The starting design was an 89-residue minibinder that laid a four-stranded sheet against its target, an NAD(P)-binding protein from leotiomyceta (possibly a single domain of it). All structures and binding effects described here were computed, not measured.

Target: MSTQLLCGKICAITGGVTGIGRAIALEYIAQGACVAVNHLGDSSSSSHFQSMRLEAAQALPKDEEVDKRLIEVPGDISDQATAVRLVARTVEVWGGLDVFVSNAGICEFAEFLE

Starting design: MIKVLEAKIKQVPPELVNGKEKIFLVNLILERNGVEVRVYADLLQDPSGKVELYLSGPPPKQAEIFPREEVIEAIKKAVKEMGYNFEFQ

The two are predicted to dock like this:
């Protein structure tokens, strides 16, 4: 039984499959959040996402499907359309967005459905 | 061969897109050999009308059942059957 500091929170993280972004995403999932991670969409980034899925699944109860808590949104985040897609896909899947984390690790609260 | 059990498409409100592009979110449930997988496809249509497809899924263990190229073709066919005549890159 772990601390559930982010239970029910919906998060989107840019560059979330390697480095600091990955560590944040995995911790958020362990704390009960649903997380969308952006990555470049190349083969390397896609492989990192798949290893991340396996790692996240280890942090979840055996009967919980990781794909209900973690999704990917491929695309180059330097394109504004990619950021729009990240937000829009997150809202489409989970109905909202509570936390947006840039690759620099800055967290901002956002109400995108208003 | 790949069966589309469900396909839905939604356009992101244009006021949320600052460029001249259009964004469509496609949600699919695919089936083959009794295995079902959910995939997401984002379609980015540039001002010339050309569409780039961003595919999320399926997981590597299911990729042998759902090869990426066949999934992309299933998506293209599904959106056409829903009445969208996209010109893909």
């Amino acid at each position: 039984m772990s601390t559930q500091l982010l239970c029910g929170k919906i998060c989107a993280i840019t560059g979330g499959v390697t480095g600091i972004g990955r560590a944040i995403a995995l911790e958020y999932i362990a704390q009960g959040a649903c997380v969308a991670v952006n990555h470049l969409g190349d083969s390397s980034s896609s492989s990192h996402f798949q290893s991340m899925r396996l790692e996240a699944a280890q942090a979840l109860p055996k009967d919980e499907e990781v794909d209900k808590r973690l999704i990917e949104v491929p695309g180059d985040i330097s394109d504004q359309a990619t950021a729009v897609r990240l937000v829009a896909r997150t809202v489409e899947v989970w109905g909202g967005l509570d936390v947006f984390v840039s690759n620099a690790g800055i967290c901002e609260f956002a109400e995108f459905l208003e | 061969m790949i069966k589309v059990l469900e396909a839905k498409i939604k356009q992101v409100p244009p006021e949320l897109v600052n460029g001249k592009e259009k964004i469509f979110l496609v949600n699919l449930i695919l089936e083959r050999n009794g295995v079902e997988v959910r995939v997401y496809a984002d379609l980015l249509q540039d001002p010339s009308g050309k569409v780039e497809l961003y595919l999320s899924g399926p997981p590597p263990k299911q990729a042998e059942i759902f090869p990426r190229e066949e999934v992309i073709e299933a998506i293209k066919k599904a959106v056409k059957e829903m009445g969208y005549n996209f010109e893909f890159q």

The sheet mostly covered one target helix. Binder I23, L25, Y40 and L44 rested along it, D42 formed salt bridges with target R85 and R89, and N27 hydrogen-bonded to target R89 and E92. Beside the helix, binder Y54 covered target P74 and G75, while binder P59 and P60 reached R53 and Q50 on another target helix.

The first round tried D42→Q in strand 3, and the variant showed roughly unchanged predicted binding. Without the aspartate's salt bridges to target R85 and R89, the binder settled into a different pose, with Q42 against target I24 and V101 and hydrogen-bonded to Y28. The tie therefore did not show that the charge was dispensable at the original site. The starting design remained the incumbent, the best so far.

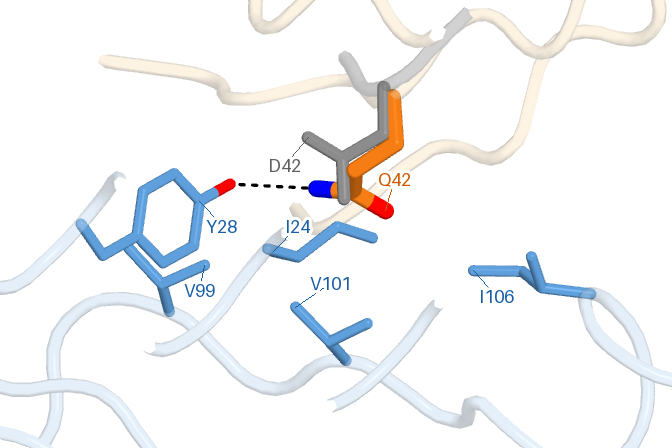
D42→Q near target I24, Y28 and V101, with the old binder laid onto the new pose, the old side chain gray, the new one orange and target residues blue. Dashes in these pictures mark polar contacts in a single prediction; the text goes by what most predictions agree on, which may be fewer bonds.

Against the target, Y54→Q in strand 4 made for a far worse predicted binder. The tyrosine had lain on target P74, G75 and R85, and with glutamine no reliable pose emerged. A flexible polar amide probably covered that surface poorly.

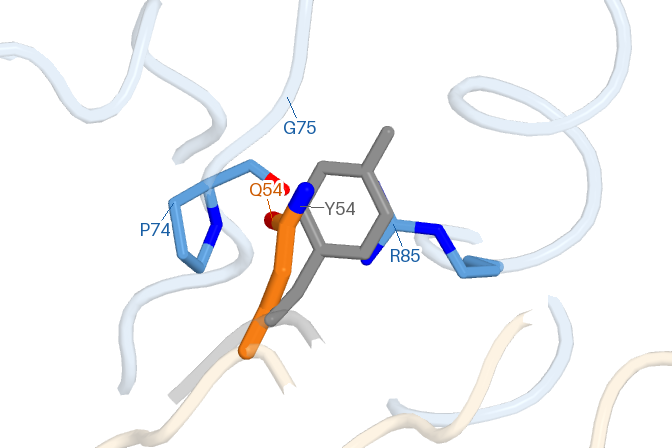
Y54→Q beside target P74, G75 and R85.

Adding N27→K to strand 2 was expected to make binding much weaker. The asparagine had hydrogen-bonded to target R89 and E92, and the variant could not be placed with confidence. An amide can both donate and accept hydrogen bonds, whereas lysine only donates and may have been repelled by the arginine.

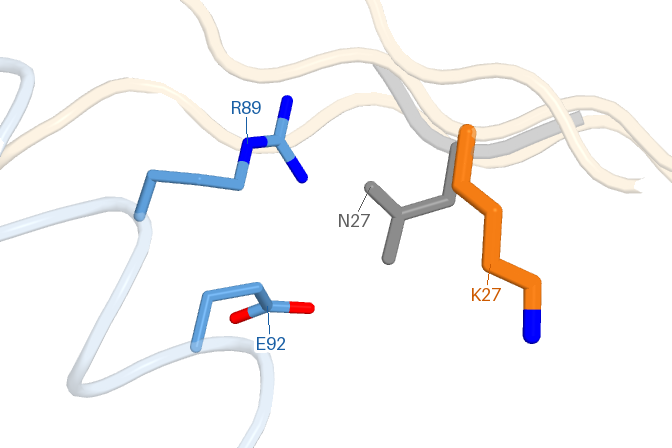
N27→K laid onto the earlier pose, with target R89 and E92.

The Y40→W variant, altered in strand 3, showed far poorer predicted binding. Tryptophan leaned on target R89 and V93 just as tyrosine had, so the contacts did not explain the drop.

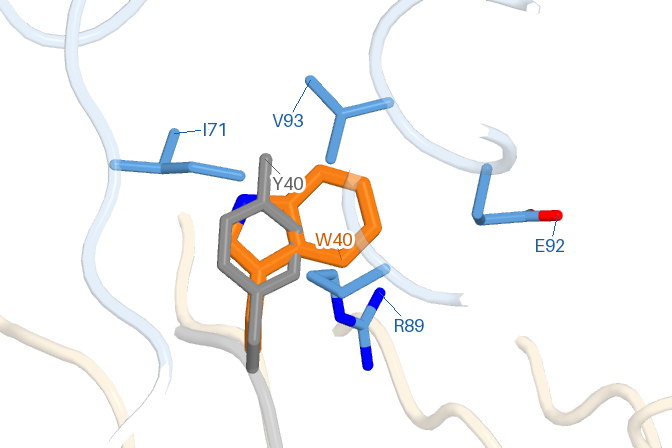
Y40→W among target I71, R89, E92 and V93.

In strand 2, L25→M made for a much worse binder in the prediction. Leucine had nestled against target A88, R89 and E92, while methionine left the pose uncertain. Both are hydrophobic, which suggested that leucine's compact, branched shape mattered.

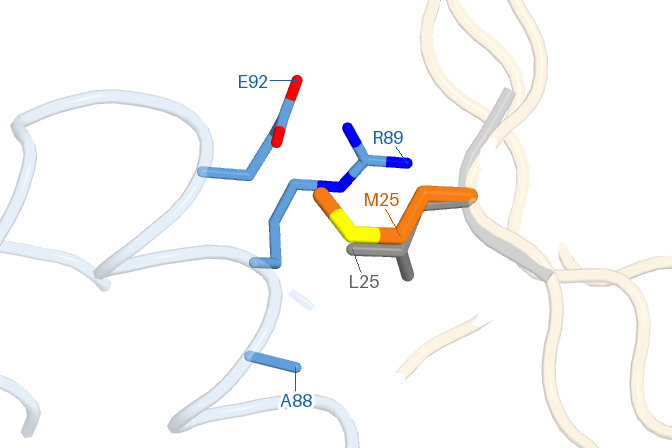
L25→M laid onto the earlier pose, with target A88, R89 and E92.

Adding Y54→Q/G57→H was expected to weaken binding. Q54 traded the ring's packing for a hydrogen bond to target R85, and loop residue H57 kept glycine's backbone bond to target E72. Binder S56 lost its bond to the backbone of E72, and binder L44 shifted from target A81 to R85. The setback was smaller than with Y54→Q alone, so histidine seemed to compensate in part, though its contacts did not reveal how.

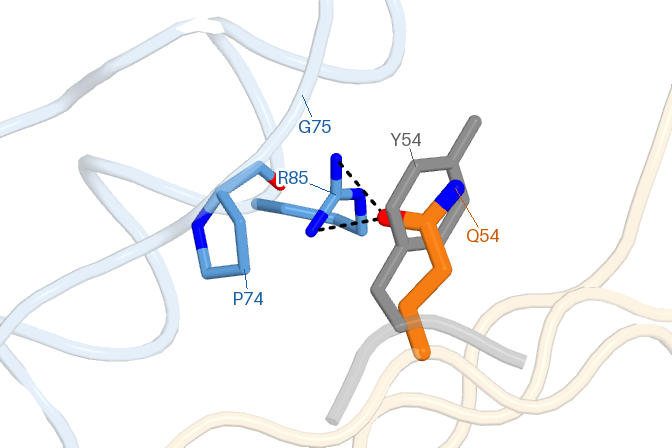
Y54→Q from the paired substitution, with target P74, G75 and R85.

The Y54→W variant showed better predicted binding and became the incumbent. Tryptophan met the same target residues as tyrosine, P74, G75 and R85, and its broader ring plausibly buried more of their nonpolar surface. Binder L44 moved from target A81 to R85, and the gain came despite the loss of a salt bridge between binder K10 and target E92.

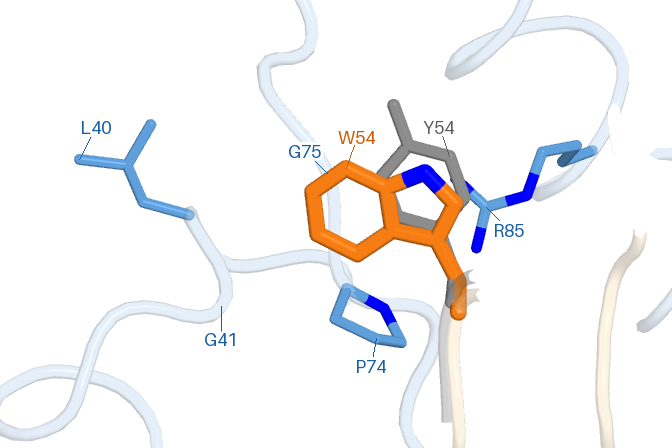
Y54→W with target L40, G41, P74, G75 and R85.

Compared with this new incumbent, V17→L made for an essentially unchanged predicted binder and was not kept. Valine in this loop had only grazed target V84, and the longer leucine reached it properly. Extra hydrophobic contact there apparently counted for little.

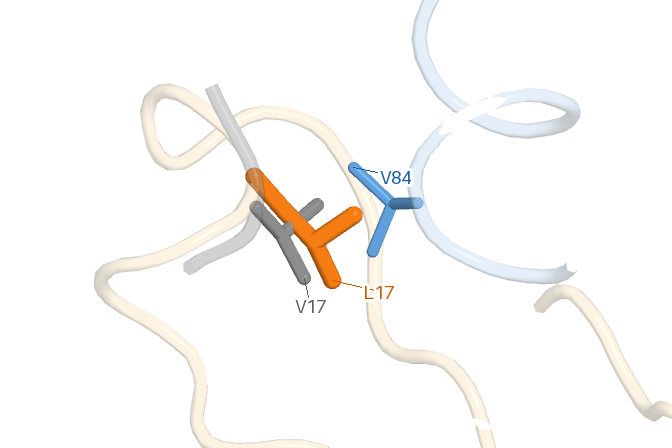
V17→L next to target V84.

Introducing D42→Y was predicted to make binding far weaker. No dependable pose replaced the one in which aspartate had paired with target R85 and R89. Tyrosine removed the complementary charge and may also have crowded the arginines.

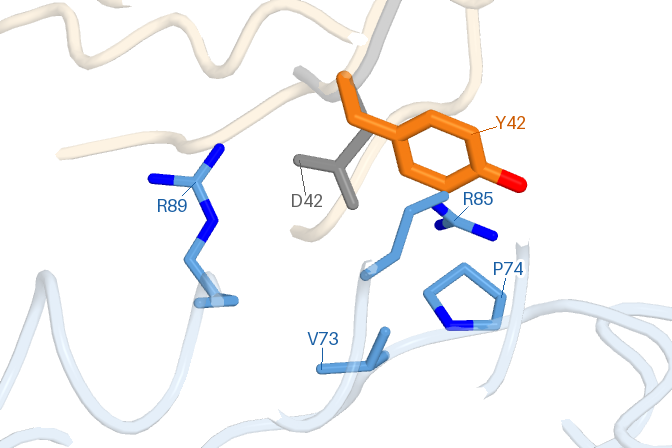
D42→Y laid onto the earlier pose, with target V73, P74, R85 and R89.

The Y40→W/P60→T variant showed much poorer computed binding. W40 added target E92 to its contacts with R89 and V93, and T60, in the binder's first helix, stayed against target Q50 and gained a backbone hydrogen bond to it. Binder K10 regained its salt bridge and binder S56 bonded to target R89, but that arginine lost its contacts with binder L25, V26 and N27. Disturbance around R89 was a plausible cause, and tryptophan the likelier source given its earlier result alone, although P60→T was never tested separately.

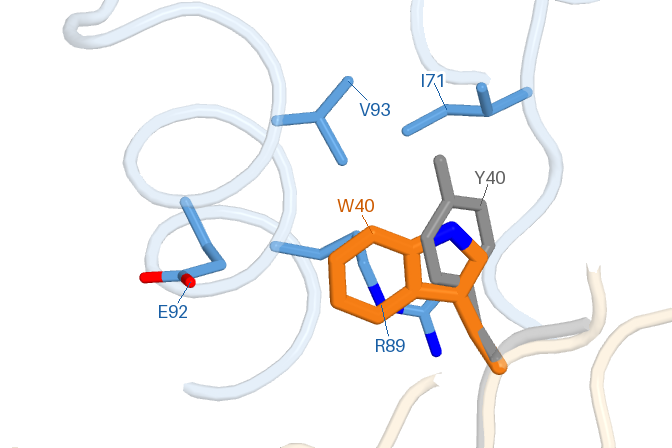
Y40→W from the paired substitution, with target I71, R89, E92 and V93.

Against the target, P59→F made for a better predicted binder, and it joined W54 in the incumbent. Proline in this loop had touched only target R53, whereas phenylalanine also reached target F49. An aromatic ring suits both a neighbouring ring and the flat face of an arginine, which probably explained the gain. Binder S56 also switched its hydrogen bond from the backbone of target E72 to the side chain.

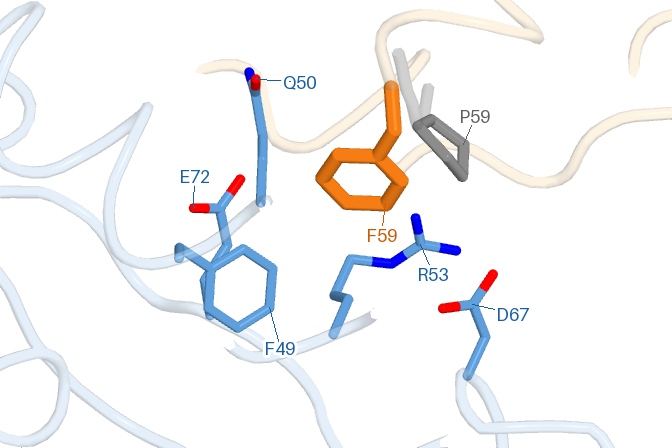
P59→F with target F49, Q50, R53, D67 and E72.

Adding L25→R/P60→Q was expected to weaken binding greatly. Leucine had sat on target A88, R89 and E92, and proline on target Q50, but the variant found no convincing placement. A positive charge beside target R89 may have been to blame, though this round could not separate the substitutions.

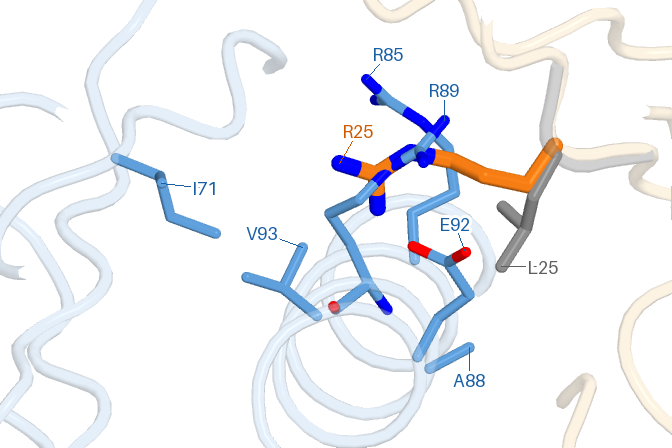
L25→R laid onto the earlier pose, with target R85, A88, R89 and E92.

The W54→E variant showed far poorer modelled binding. The binder adopted another pose, with E54 against target T18 and H48 instead of P74, G75 and R85. As with glutamine, a polar side chain seemed ill suited to the original patch, even with an arginine there to pair with.

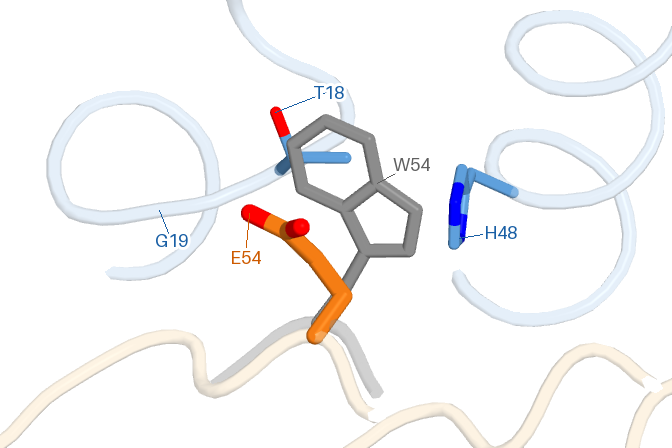
W54→E near target T18, G19 and H48, with the old binder laid onto the new pose.

At the same position, W54→I made for a binder predicted to be about as good as the incumbent, which kept its tryptophan. Isoleucine held on to target P74 and R85 but not G75, and binder I23 lost touch with target V84. Hydrophobic character thus appeared to matter more here than an aromatic ring.

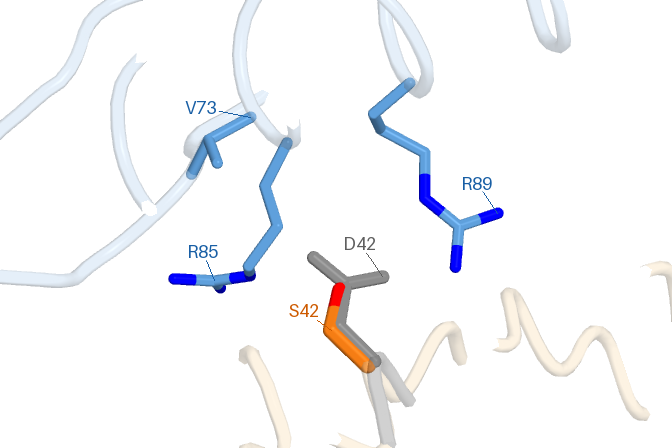
D42→S laid onto the earlier pose, with target V73, R85 and R89.

Correction of order: the E21→I/D42→S round came between W54→E and W54→I, and adding that pair was expected to make binding far weaker. Loop residue E21 had only brushed target A81, while D42 had held target R85 and R89, and the variant had no trustworthy pose. Loss of the salt bridges was the likelier cause, but neither substitution was tried alone.

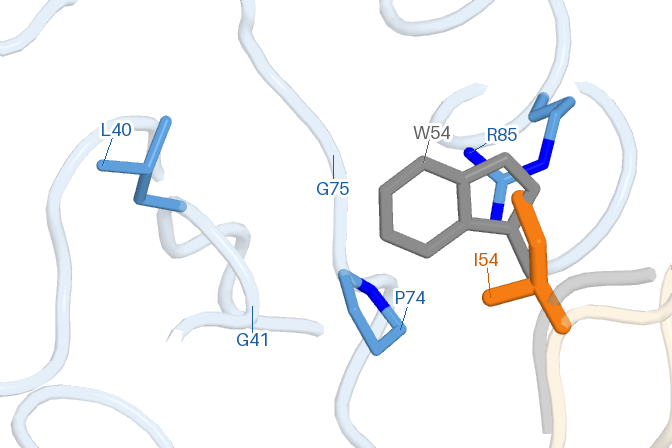
W54→I with target L40, G41, P74, G75 and R85.

The E21→Q/I65→V variant showed better predicted binding, and both substitutions entered the incumbent. Q21 skimmed target A81 as glutamate had, and position 65, in the binder's first helix, made no lasting target contact before or after. Binder N18 picked up packing against target Q80, a contact also seen in the starting design. These small changes did not clearly explain the gain, and neither substitution could be credited alone.

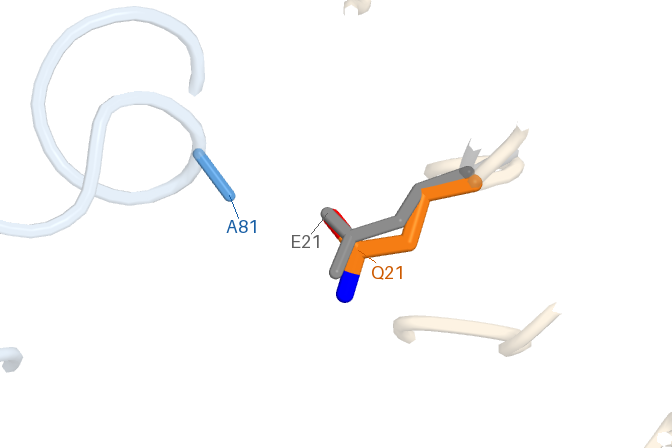
E21→Q near target A81.

In the binder's first helix, Q62→L made for a far worse predicted binder. Glutamine had lightly touched target R53 and D67, and leucine made no consistent contact. A polar residue may suit those charged neighbours better, but such faint contacts hardly accounted for so large a loss.

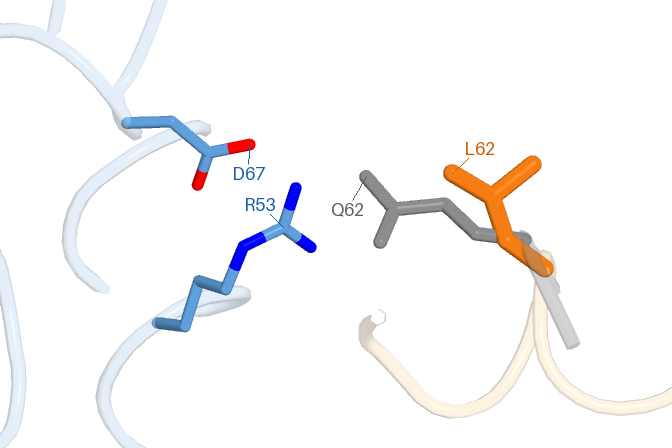
Q62→L near target R53 and D67.

Adding L25→F/L55→D was expected to make binding much weaker. F25 kept leucine's contacts with target A88, R89 and E92, and position 55 in strand 4 went from grazing target E72 to grazing P74. Binder K10 regained its salt bridge, and binder S56 and G57 bonded to the backbone of target E72. However, S56 lost its hold on that residue's side chain, and binder F59 parted from target F49. Either the bulkier ring or the new charge could have unsettled the sheet.

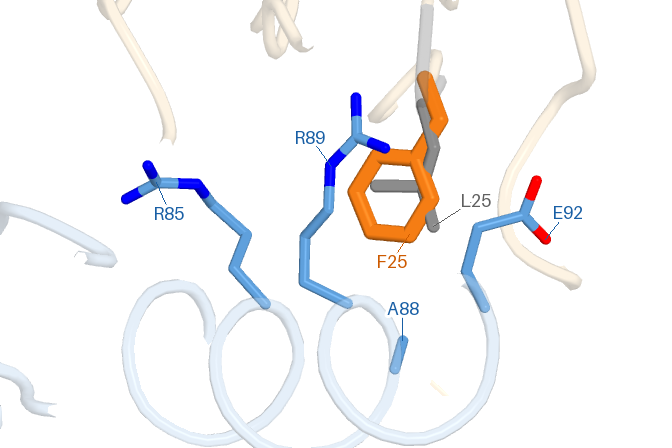
L25→F with target R85, A88, R89 and E92.

The best design overall carried E21→Q/Y54→W/P59→F/I65→V. It was predicted to bind far better than the starting design, with a confidently modelled interface.

Final design: MIKVLEAKIKQVPPELVNGKQKIFLVNLILERNGVEVRVYADLLQDPSGKVELWLSGPFPKQAEVFPREEVIEAIKKAVKEMGYNFEFQ

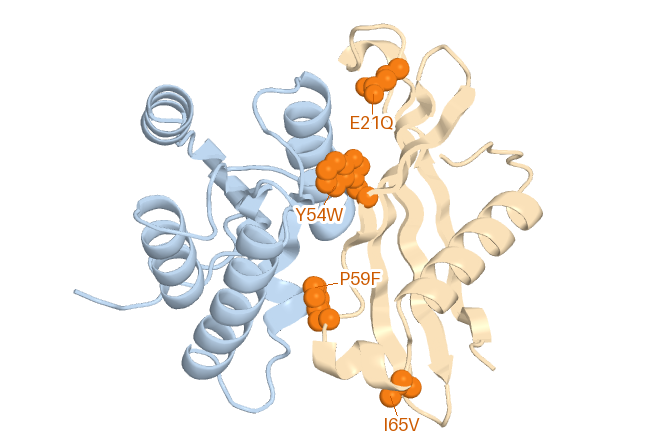
The final complex, with the target pale blue, the binder pale orange and side chains that differ from the start as orange spheres.

The predictions favored a binder organized around target R85 and R89. That meant aspartate at binder position 42 to pair with them, asparagine at 27 to bond with target R89 and E92, and leucine at 25 and tyrosine at 40 against the same helix. They also favored a hydrophobic side chain at binder position 54, tryptophan or isoleucine, over target P74 and R85, and phenylalanine at 59 to reach target F49 and R53. Binder Q21 and V65 were favored as a pair, for unclear reasons.

Binder changes to avoid, as far as the predictions went, were glutamine or glutamate at 54, lysine at 27, tryptophan at 40 and leucine at 62. Every variant that replaced binder L25, alone or in a pair, was predicted to bind far more weakly, and every one that replaced D42 either changed the pose or left it in doubt.